How does a small protein grip a surface made mostly of loops? Our target, a NUDIX hydrolase from Bacteroidota, poses that problem with a site where acidic side chains and exposed backbone, both comfortable in water, mingle with prolines and aromatic rings.

The target sequence: MSKNLKYISSLLAVDCLIFGFENQMLKVLLIKRKLEPYQNEWSLMGGFLKREESADESASRVLKELTGLDGVFMEQIKTFSKYDRDPTERVISIVYSSLIDVRKFETLLNQEYEARWFKITEVPDLLFDHAEMVIAGRDHLKKKAALQPILFELLAEKFTLPQIQQLYEEVFEANFDKRNFSRKLLASKLLKKLDEKDKSGSKKGAFYYQLDKQTNHYNFNILLNLAYSQL

Our starting minibinder, 85 residues long: ESRFRRELHREIEIFRKARASGDPRLIRRVIKRLKRFKARVERAVEREAKGPGGKKSPRYFELKTIWGYAKIMIRALRRELRQLQ

The two are predicted to dock like this:
Amino acid sequence: MSKNLKYISSLLAVDCLIFGFENQMLKVLLIKRKLEPYQNEWSLMGGFLKREESADESASRVLKELTGLDGVFMEQIKTFSKYDRDPTERVISIVYSSLIDVRKFETLLNQEYEARWFKITEVPDLLFDHAEMVIAGRDHLKKKAALQPILFELLAEKFTLPQIQQLYEEVFEANFDKRNFSRKLLASKLLKKLDEKDKSGSKKGAFYYQLDKQTNHYNFNILLNLAYSQL
Amino acid sequence: ESRFRRELHREIEIFRKARASGDPRLIRRVIKRLKRFKARVERAVEREAKGPGGKKSPRYFELKTIWGYAKIMIRALRRELRQLQ
Repeated sequence: MSKNLKYISSLLAVDCLIFGFENQMLKVLLIKRKLEPYQNEWSLMGGFLKREESADESASRVLKELTGLDGVFMEQIKTFSKYDRDPTERVISIVYSSLIDVRKFETLLNQEYEARWFKITEVPDLLFDHAEMVIAGRDHLKKKAALQPILFELLAEKFTLPQIQQLYEEVFEANFDKRNFSRKLLASKLLKKLDEKDKSGSKKGAFYYQLDKQTNHYNFNILLNLAYSQL
Repeated sequence: ESRFRRELHREIEIFRKARASGDPRLIRRVIKRLKRFKARVERAVEREAKGPGGKKSPRYFELKTIWGYAKIMIRALRRELRQLQ
């Protein structure tokens, strides 16, 4: 067919940036490739769109293949389209972010790759522009969390205030005053206090809370103030 | 756009031509060229790691990315060379 010298023909890919929270640390799920090309290189899990797939469908397939999970939170966050981002081919990647409960993750045996969680501050060298994707995903997560209570997707159904505070501190790369954070979070009316305590960290323990899904109002200003209350 | 990023664009073009040529002598020459490029980028990475911001600086991440491209291009040409022999 005729070539259009001004316009592109490109492969389309998705890359999945999968966040988890474990041992009080924000983590990202990466794969180490077992086969050529790029054997022993770390990267995000991705794949090309199949002829009959939308980008959303491709991202769901990739997540399912990597984690075995269905129905998890997923969002398209940015398109990476520099003309030379893949040295061998013209490839545009649509990056998706997902938040999963690490305890539901199962390591699936696979001859093509090995999957491993990395602390977000200890990510290895990654193929192509995937390190830039991690940075973009952290920035998007930070912005989204300031406006919506999405970080609770990373926690168990029941959690303590220190746990959610640590998660916010990891995402926002900040340290919050404990009493001020707790006061503001409880004022948001997002949480329901439970009678149970977690005593693993101290004798007195900490009360468990859960997200109150019956609340039809929450204050975005409180969430924003919580996220950016550095003075 | 940084100087190394502009050089990377040029190195990728040279890589593509060498790979498409199927010429072992050209491929060996381009591997040596890429090794020199990678070494220059590596020294810049080391300098950036010792400077303000350290390994958290945006320039550090850019340089590591460029270094990674050079690494995978060298690997791809070495694989091509093995298949031609």

Every structure and outcome here is a computational prediction, untested by experiment. Each step makes one change to the parent sequence, meaning the best design so far.

## Step 1: p.His9Tyr

We begin in binder helix 1, where His9 hydrogen-bonds to target Tyr83 and Asp84 and rests against Tyr83. With p.His9Tyr, predicted affinity decreases. No reliable binding arrangement emerges, perhaps because the larger ring cannot reproduce histidine's hydrogen-bond geometry.

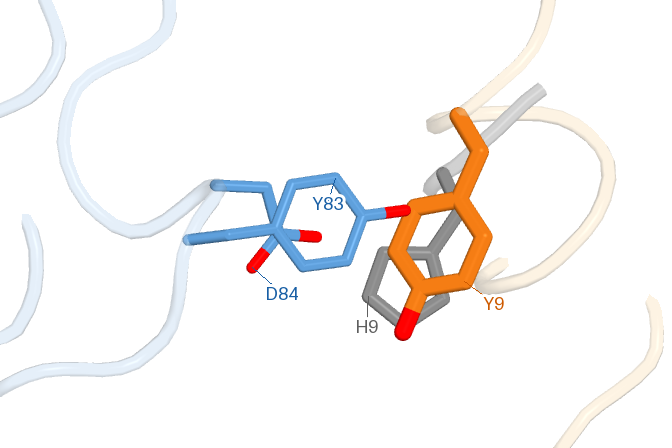
The p.His9Tyr change beside target Tyr83 and Asp84, with the old side chain gray, the new one orange and target residues blue. Throughout, dashed lines are the polar contacts of just the one model drawn; the description keeps to bonds found in a majority of the models.

## Step 2: p.Arg5Lys

One turn earlier, binder Arg5 forms a salt bridge with target Asp84, close to the like charge of Lys82. The p.Arg5Lys variant is predicted to bind less avidly than the parent sequence. Its placement is uncertain, and since the charge survives, arginine's reach or shape may matter.

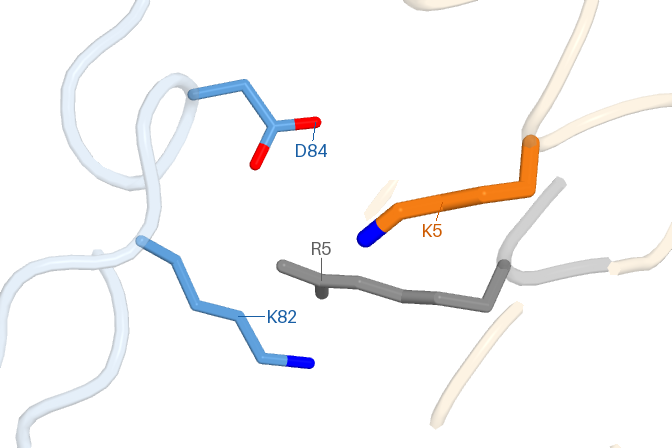
The p.Arg5Lys change beside target Lys82 and Asp84.

## Step 3: p.Arg79Tyr

In binder helix 3, Arg79 only grazes target Glu36 and Pro37. Now take the binder carrying p.Arg79Tyr, which outperforms the parent sequence in modelled binding. Tyrosine settles against both residues, and binder Arg16 gains packing against target Pro87. A flat ring plausibly suits proline's nonpolar surface. We carry this change forward.

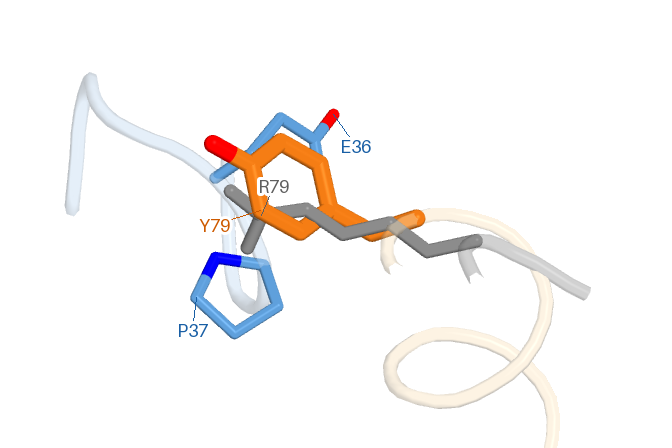
The p.Arg79Tyr change beside target Glu36 and Pro37.

## Step 4: p.Lys64Asn

Binder Lys64, in helix 3, pairs its charge with target Asp125. With p.Lys64Asn, affinity is expected to fall. Asparagine still hydrogen-bonds to Asp125, but a neutral amide probably cannot replace the salt bridge.

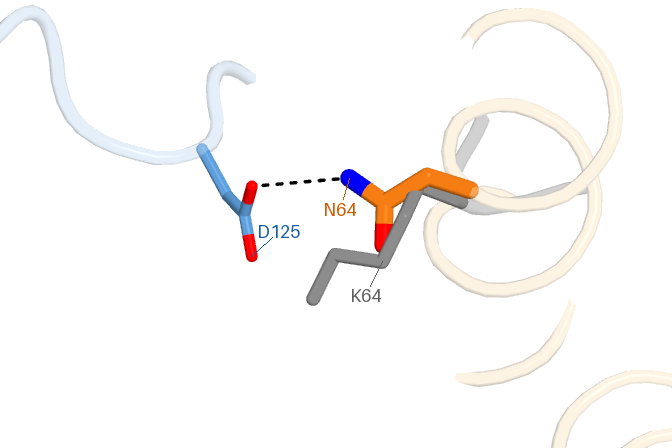
The p.Lys64Asn change beside target Asp125.

## Step 5: p.Arg82Met

Near the binder's C-terminus, Arg82 brushes target Glu36. The p.Arg82Met variant is predicted to bind less avidly than the parent sequence. Methionine finds no lasting partner, although binder Ile72 gains contact with target Pro87. Losing a positive charge near an acidic loop may be the cost.

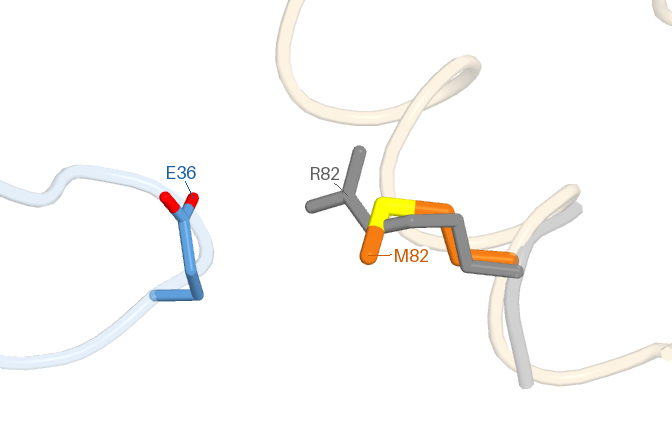
The p.Arg82Met change beside target Glu36.

## Step 6: p.Arg16Trp

Back in helix 1, binder Arg16 hydrogen-bonds to the backbone of target Asp86 and Pro87 and leans on that proline. The binder carrying p.Arg16Trp falls far short of the parent sequence in computed binding. No dependable complex appears. A rigid indole presumably cannot reach backbone oxygens as arginine's several donors do.

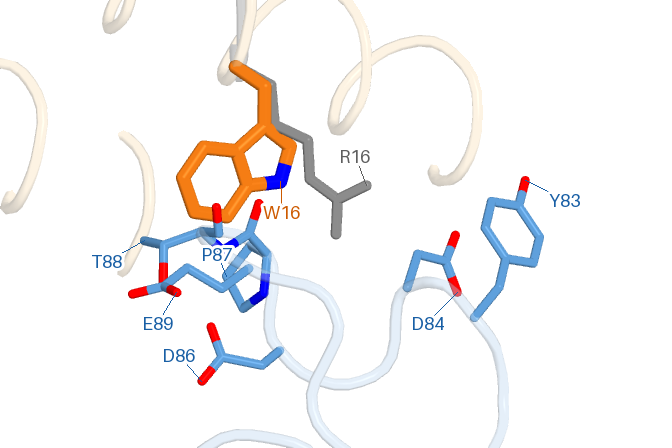
The p.Arg16Trp variant overlaid on the parent's pose, near target Asp86, Pro87, Thr88 and Glu89.

## Step 7: p.Arg19Ser

A turn further along, binder Arg19 lies against target Thr88. With p.Arg19Ser, predicted affinity drops sharply. The binder's position becomes uncertain, and serine may simply be too short to reach this loop.

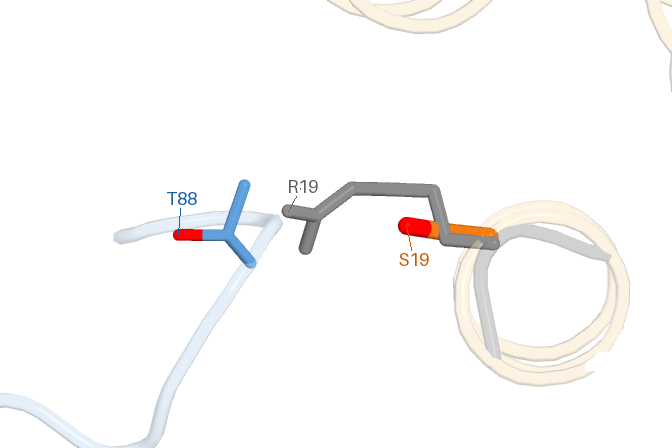
The p.Arg19Ser variant overlaid on the parent's pose, near target Thr88.

## Step 8: p.Arg75Asn

In helix 3, binder Arg75 forms salt bridges with target Glu36 and Glu41 and hydrogen-bonds to the Gln39 backbone. The p.Arg75Asn variant is expected to bind less avidly than the parent sequence. Asparagine merely skims target Pro37 and Glu41, and binder Arg16 loses its packing against target Pro87. Lost length and charge probably both contribute.

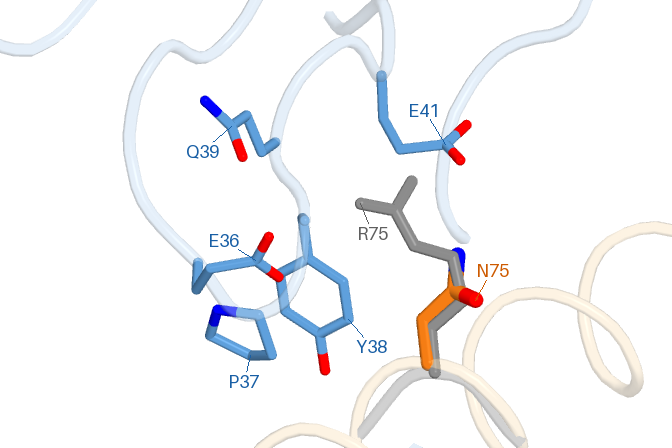
The p.Arg75Asn change beside target Glu36, Pro37, Gln39 and Glu41.

## Step 9: p.Arg75Lys

We stay with binder Arg75 and its target partners Glu36, Gln39 and Glu41. Consider the binder carrying p.Arg75Lys, which outperforms the parent sequence in predicted binding. Lysine keeps the Glu41 bridge and the Gln39 backbone bond but gives up Glu36. A long cation seems sufficient, though the contacts do not explain the gain. We keep this change too.

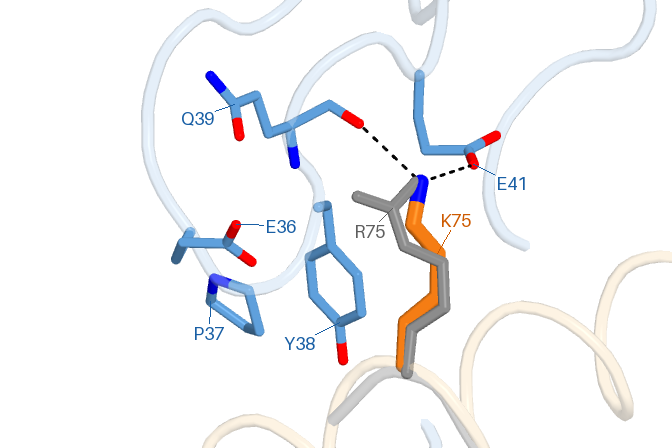
The p.Arg75Lys change beside target Glu36, Gln39 and Glu41.

## Step 10: p.Arg82Lys

In this new parent sequence, binder Arg82 makes a salt bridge with target Glu36. With p.Arg82Lys, predicted affinity roughly stays put. Lysine, like methionine, makes no persistent contact, which suggests that charge matters more here than a fixed pairing. Arginine stays.

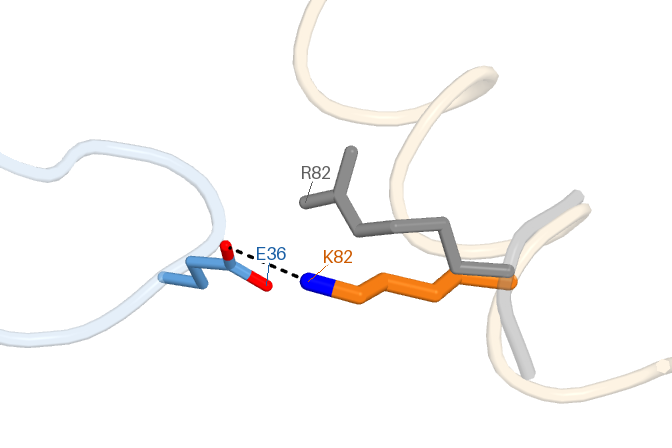
The p.Arg82Lys change beside target Glu36.

## Step 11: p.Phe61Val

Phe61, in binder helix 3, covers Ala131, Glu132 and Ile135 on a target helix. The p.Phe61Val variant is predicted to bind less avidly than the parent sequence. Valine reaches only Ile135, so it probably buries less surface.

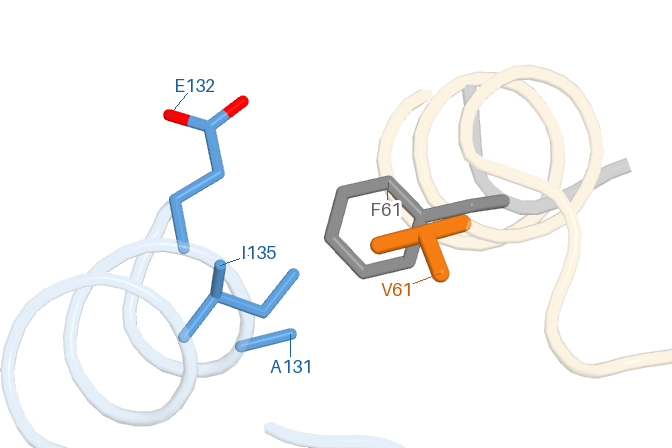
The p.Phe61Val change beside target Ala131, Glu132 and Ile135.

## Step 12: p.Arg19His

We return to binder Arg19, resting on target Thr88. The binder carrying p.Arg19His greatly underperforms the parent sequence in modelled binding. Histidine holds no stable contact. Together with serine, this suggests that the position needs reach, positive charge or both.

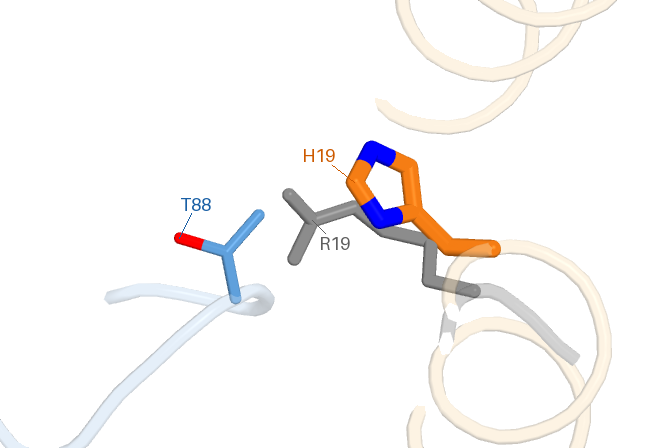
The p.Arg19His change beside target Thr88.

## Step 13: p.Tyr79Lys

Binder Tyr79 lies across target Glu36 and Pro37. With p.Tyr79Lys, affinity is expected to fall steeply. No trustworthy placement results. Both lysine and arginine trail tyrosine, so ring packing appears to count for more than charge here.

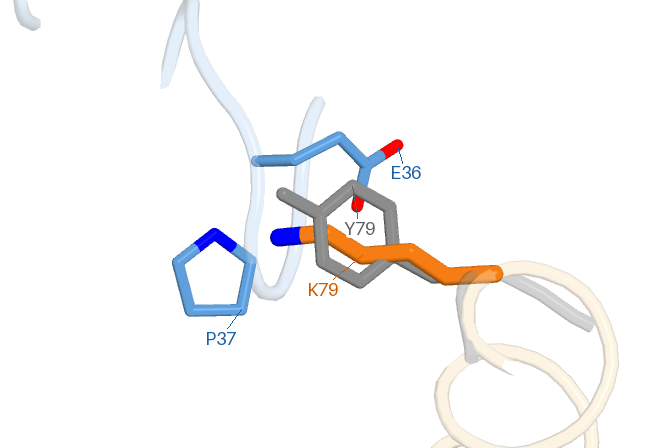
The p.Tyr79Lys change beside target Glu36 and Pro37.

## Step 14: p.Ile72Val

Ile72, in binder helix 3, nestles among target Tyr38, Leu127 and Phe128. The p.Ile72Val variant is predicted to bind about as well as the parent sequence. Valine touches all three, so the extra carbon seems dispensable. With no gain, isoleucine remains.

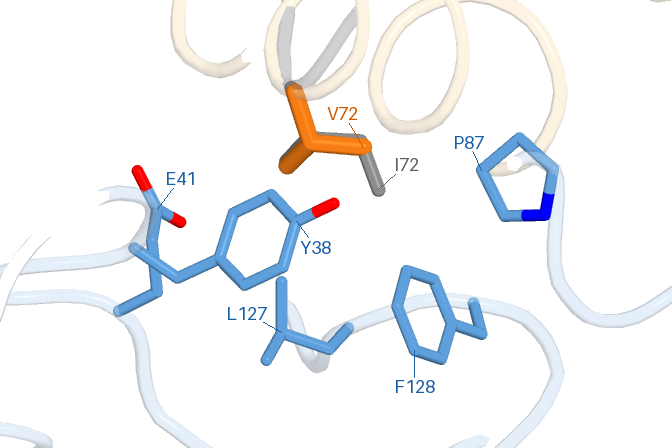
The p.Ile72Val change beside target Tyr38, Leu127 and Phe128.

## Step 15: p.Met73Phe

Next door, binder Met73 sits against target Pro87. The binder carrying p.Met73Phe lags far behind the parent sequence in computed binding. Phenylalanine still meets Pro87, but binder Ile12 and Arg16 lose their packing there, and binder Phe15 loses target Thr88. The rigid ring may wedge this loop away from helix 1.

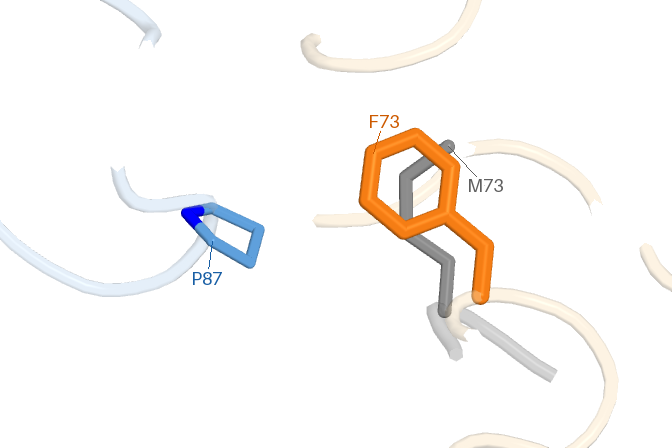
The p.Met73Phe change beside target Pro87.

## Step 16: p.Tyr69Trp

Tyr69, in binder helix 3, hydrogen-bonds to the backbone of target Arg85 and Asp129 while pressing against Arg85, Pro87 and Phe128. With p.Tyr69Trp, predicted affinity plunges. No convincing complex forms, possibly because tryptophan lacks the hydroxyl and crowds the space between two loops.

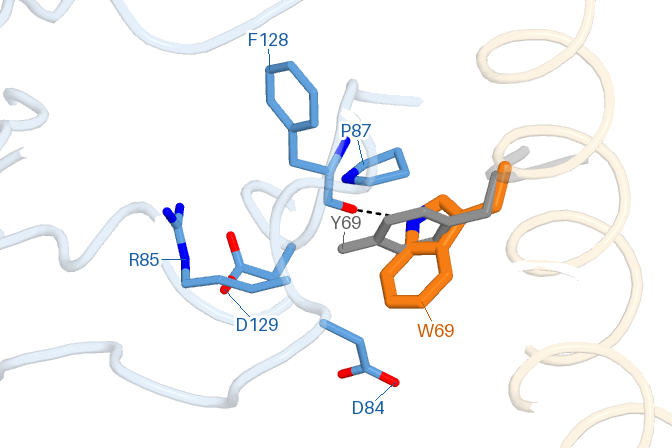
The p.Tyr69Trp change beside target Arg85, Pro87, Phe128 and Asp129.

## Step 17: p.Ala76Ile

Binder Ala76, also in helix 3, touches target Tyr38. The p.Ala76Ile variant is predicted to bind more avidly than the parent sequence. Isoleucine reaches both Pro37 and Tyr38, probably filling spare room. Across the interface, binder Arg16 adds packing and a backbone hydrogen bond at target Glu89, and binder Arg19 bonds to the target's Thr88 backbone. We keep the change.

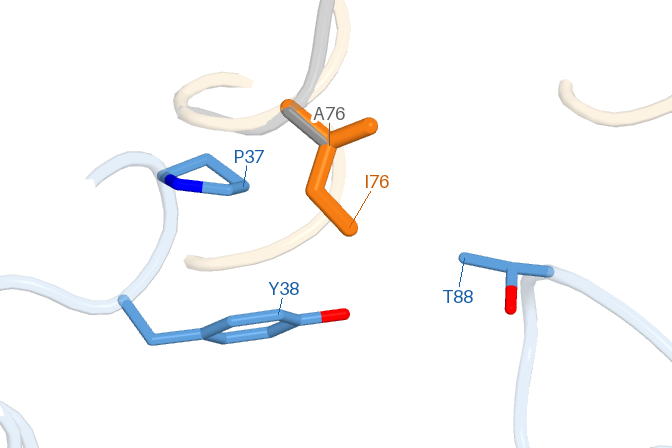
The p.Ala76Ile change with target Pro37, Tyr38 and Thr88.

## What this target wants

The best design overall carries p.Arg75Lys/p.Ala76Ile/p.Arg79Tyr. Its predicted binding is far better than the starting design's, and its interface is modelled with confidence.

Its sequence: ESRFRRELHREIEIFRKARASGDPRLIRRVIKRLKRFKARVERAVEREAKGPGGKKSPRYFELKTIWGYAKIMIKILRYELRQLQ

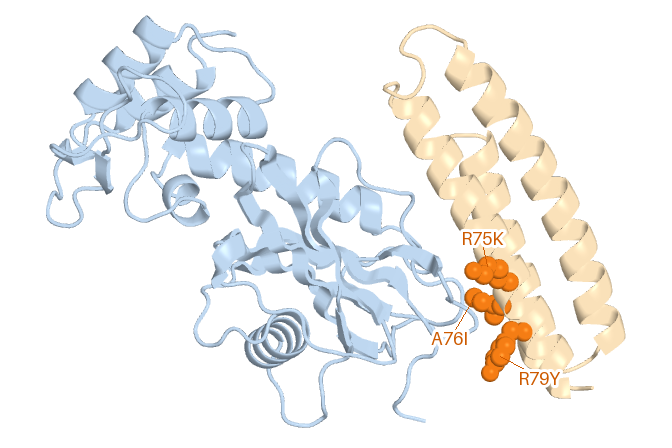
The whole final complex, with the target pale blue, the binder pale orange and side chains that differ from the start as orange spheres.

On binder helix 1, the predictions favor polar side chains that can reach the target loop from Tyr83 to Glu89: histidine at 9 and arginine at 16 and 19. Binder Ile12 and Phe15 add packing, though neither is varied here. Arginine is also preferred to lysine at 5.

On helix 3, they favor nonpolar surface of the appropriate shape: phenylalanine at 61, tyrosine at 69 and 79, isoleucine or valine at 72, flexible methionine at 73 and isoleucine at 76. Around these, they favor positive charges, with binder Lys64 facing target Asp125, binder Lys75 and the unvaried Lys71 facing target Glu41, and either arginine or lysine at 82.

They disfavor neutralizing binder positions 64, 75 or 82, shrinking 61 and enlarging 9. The heaviest predicted penalties come from putting bulkier aromatics around target Pro87, at binder positions 16, 69 or 73, from shortening Arg19, and from trading the ring at 79 for lysine.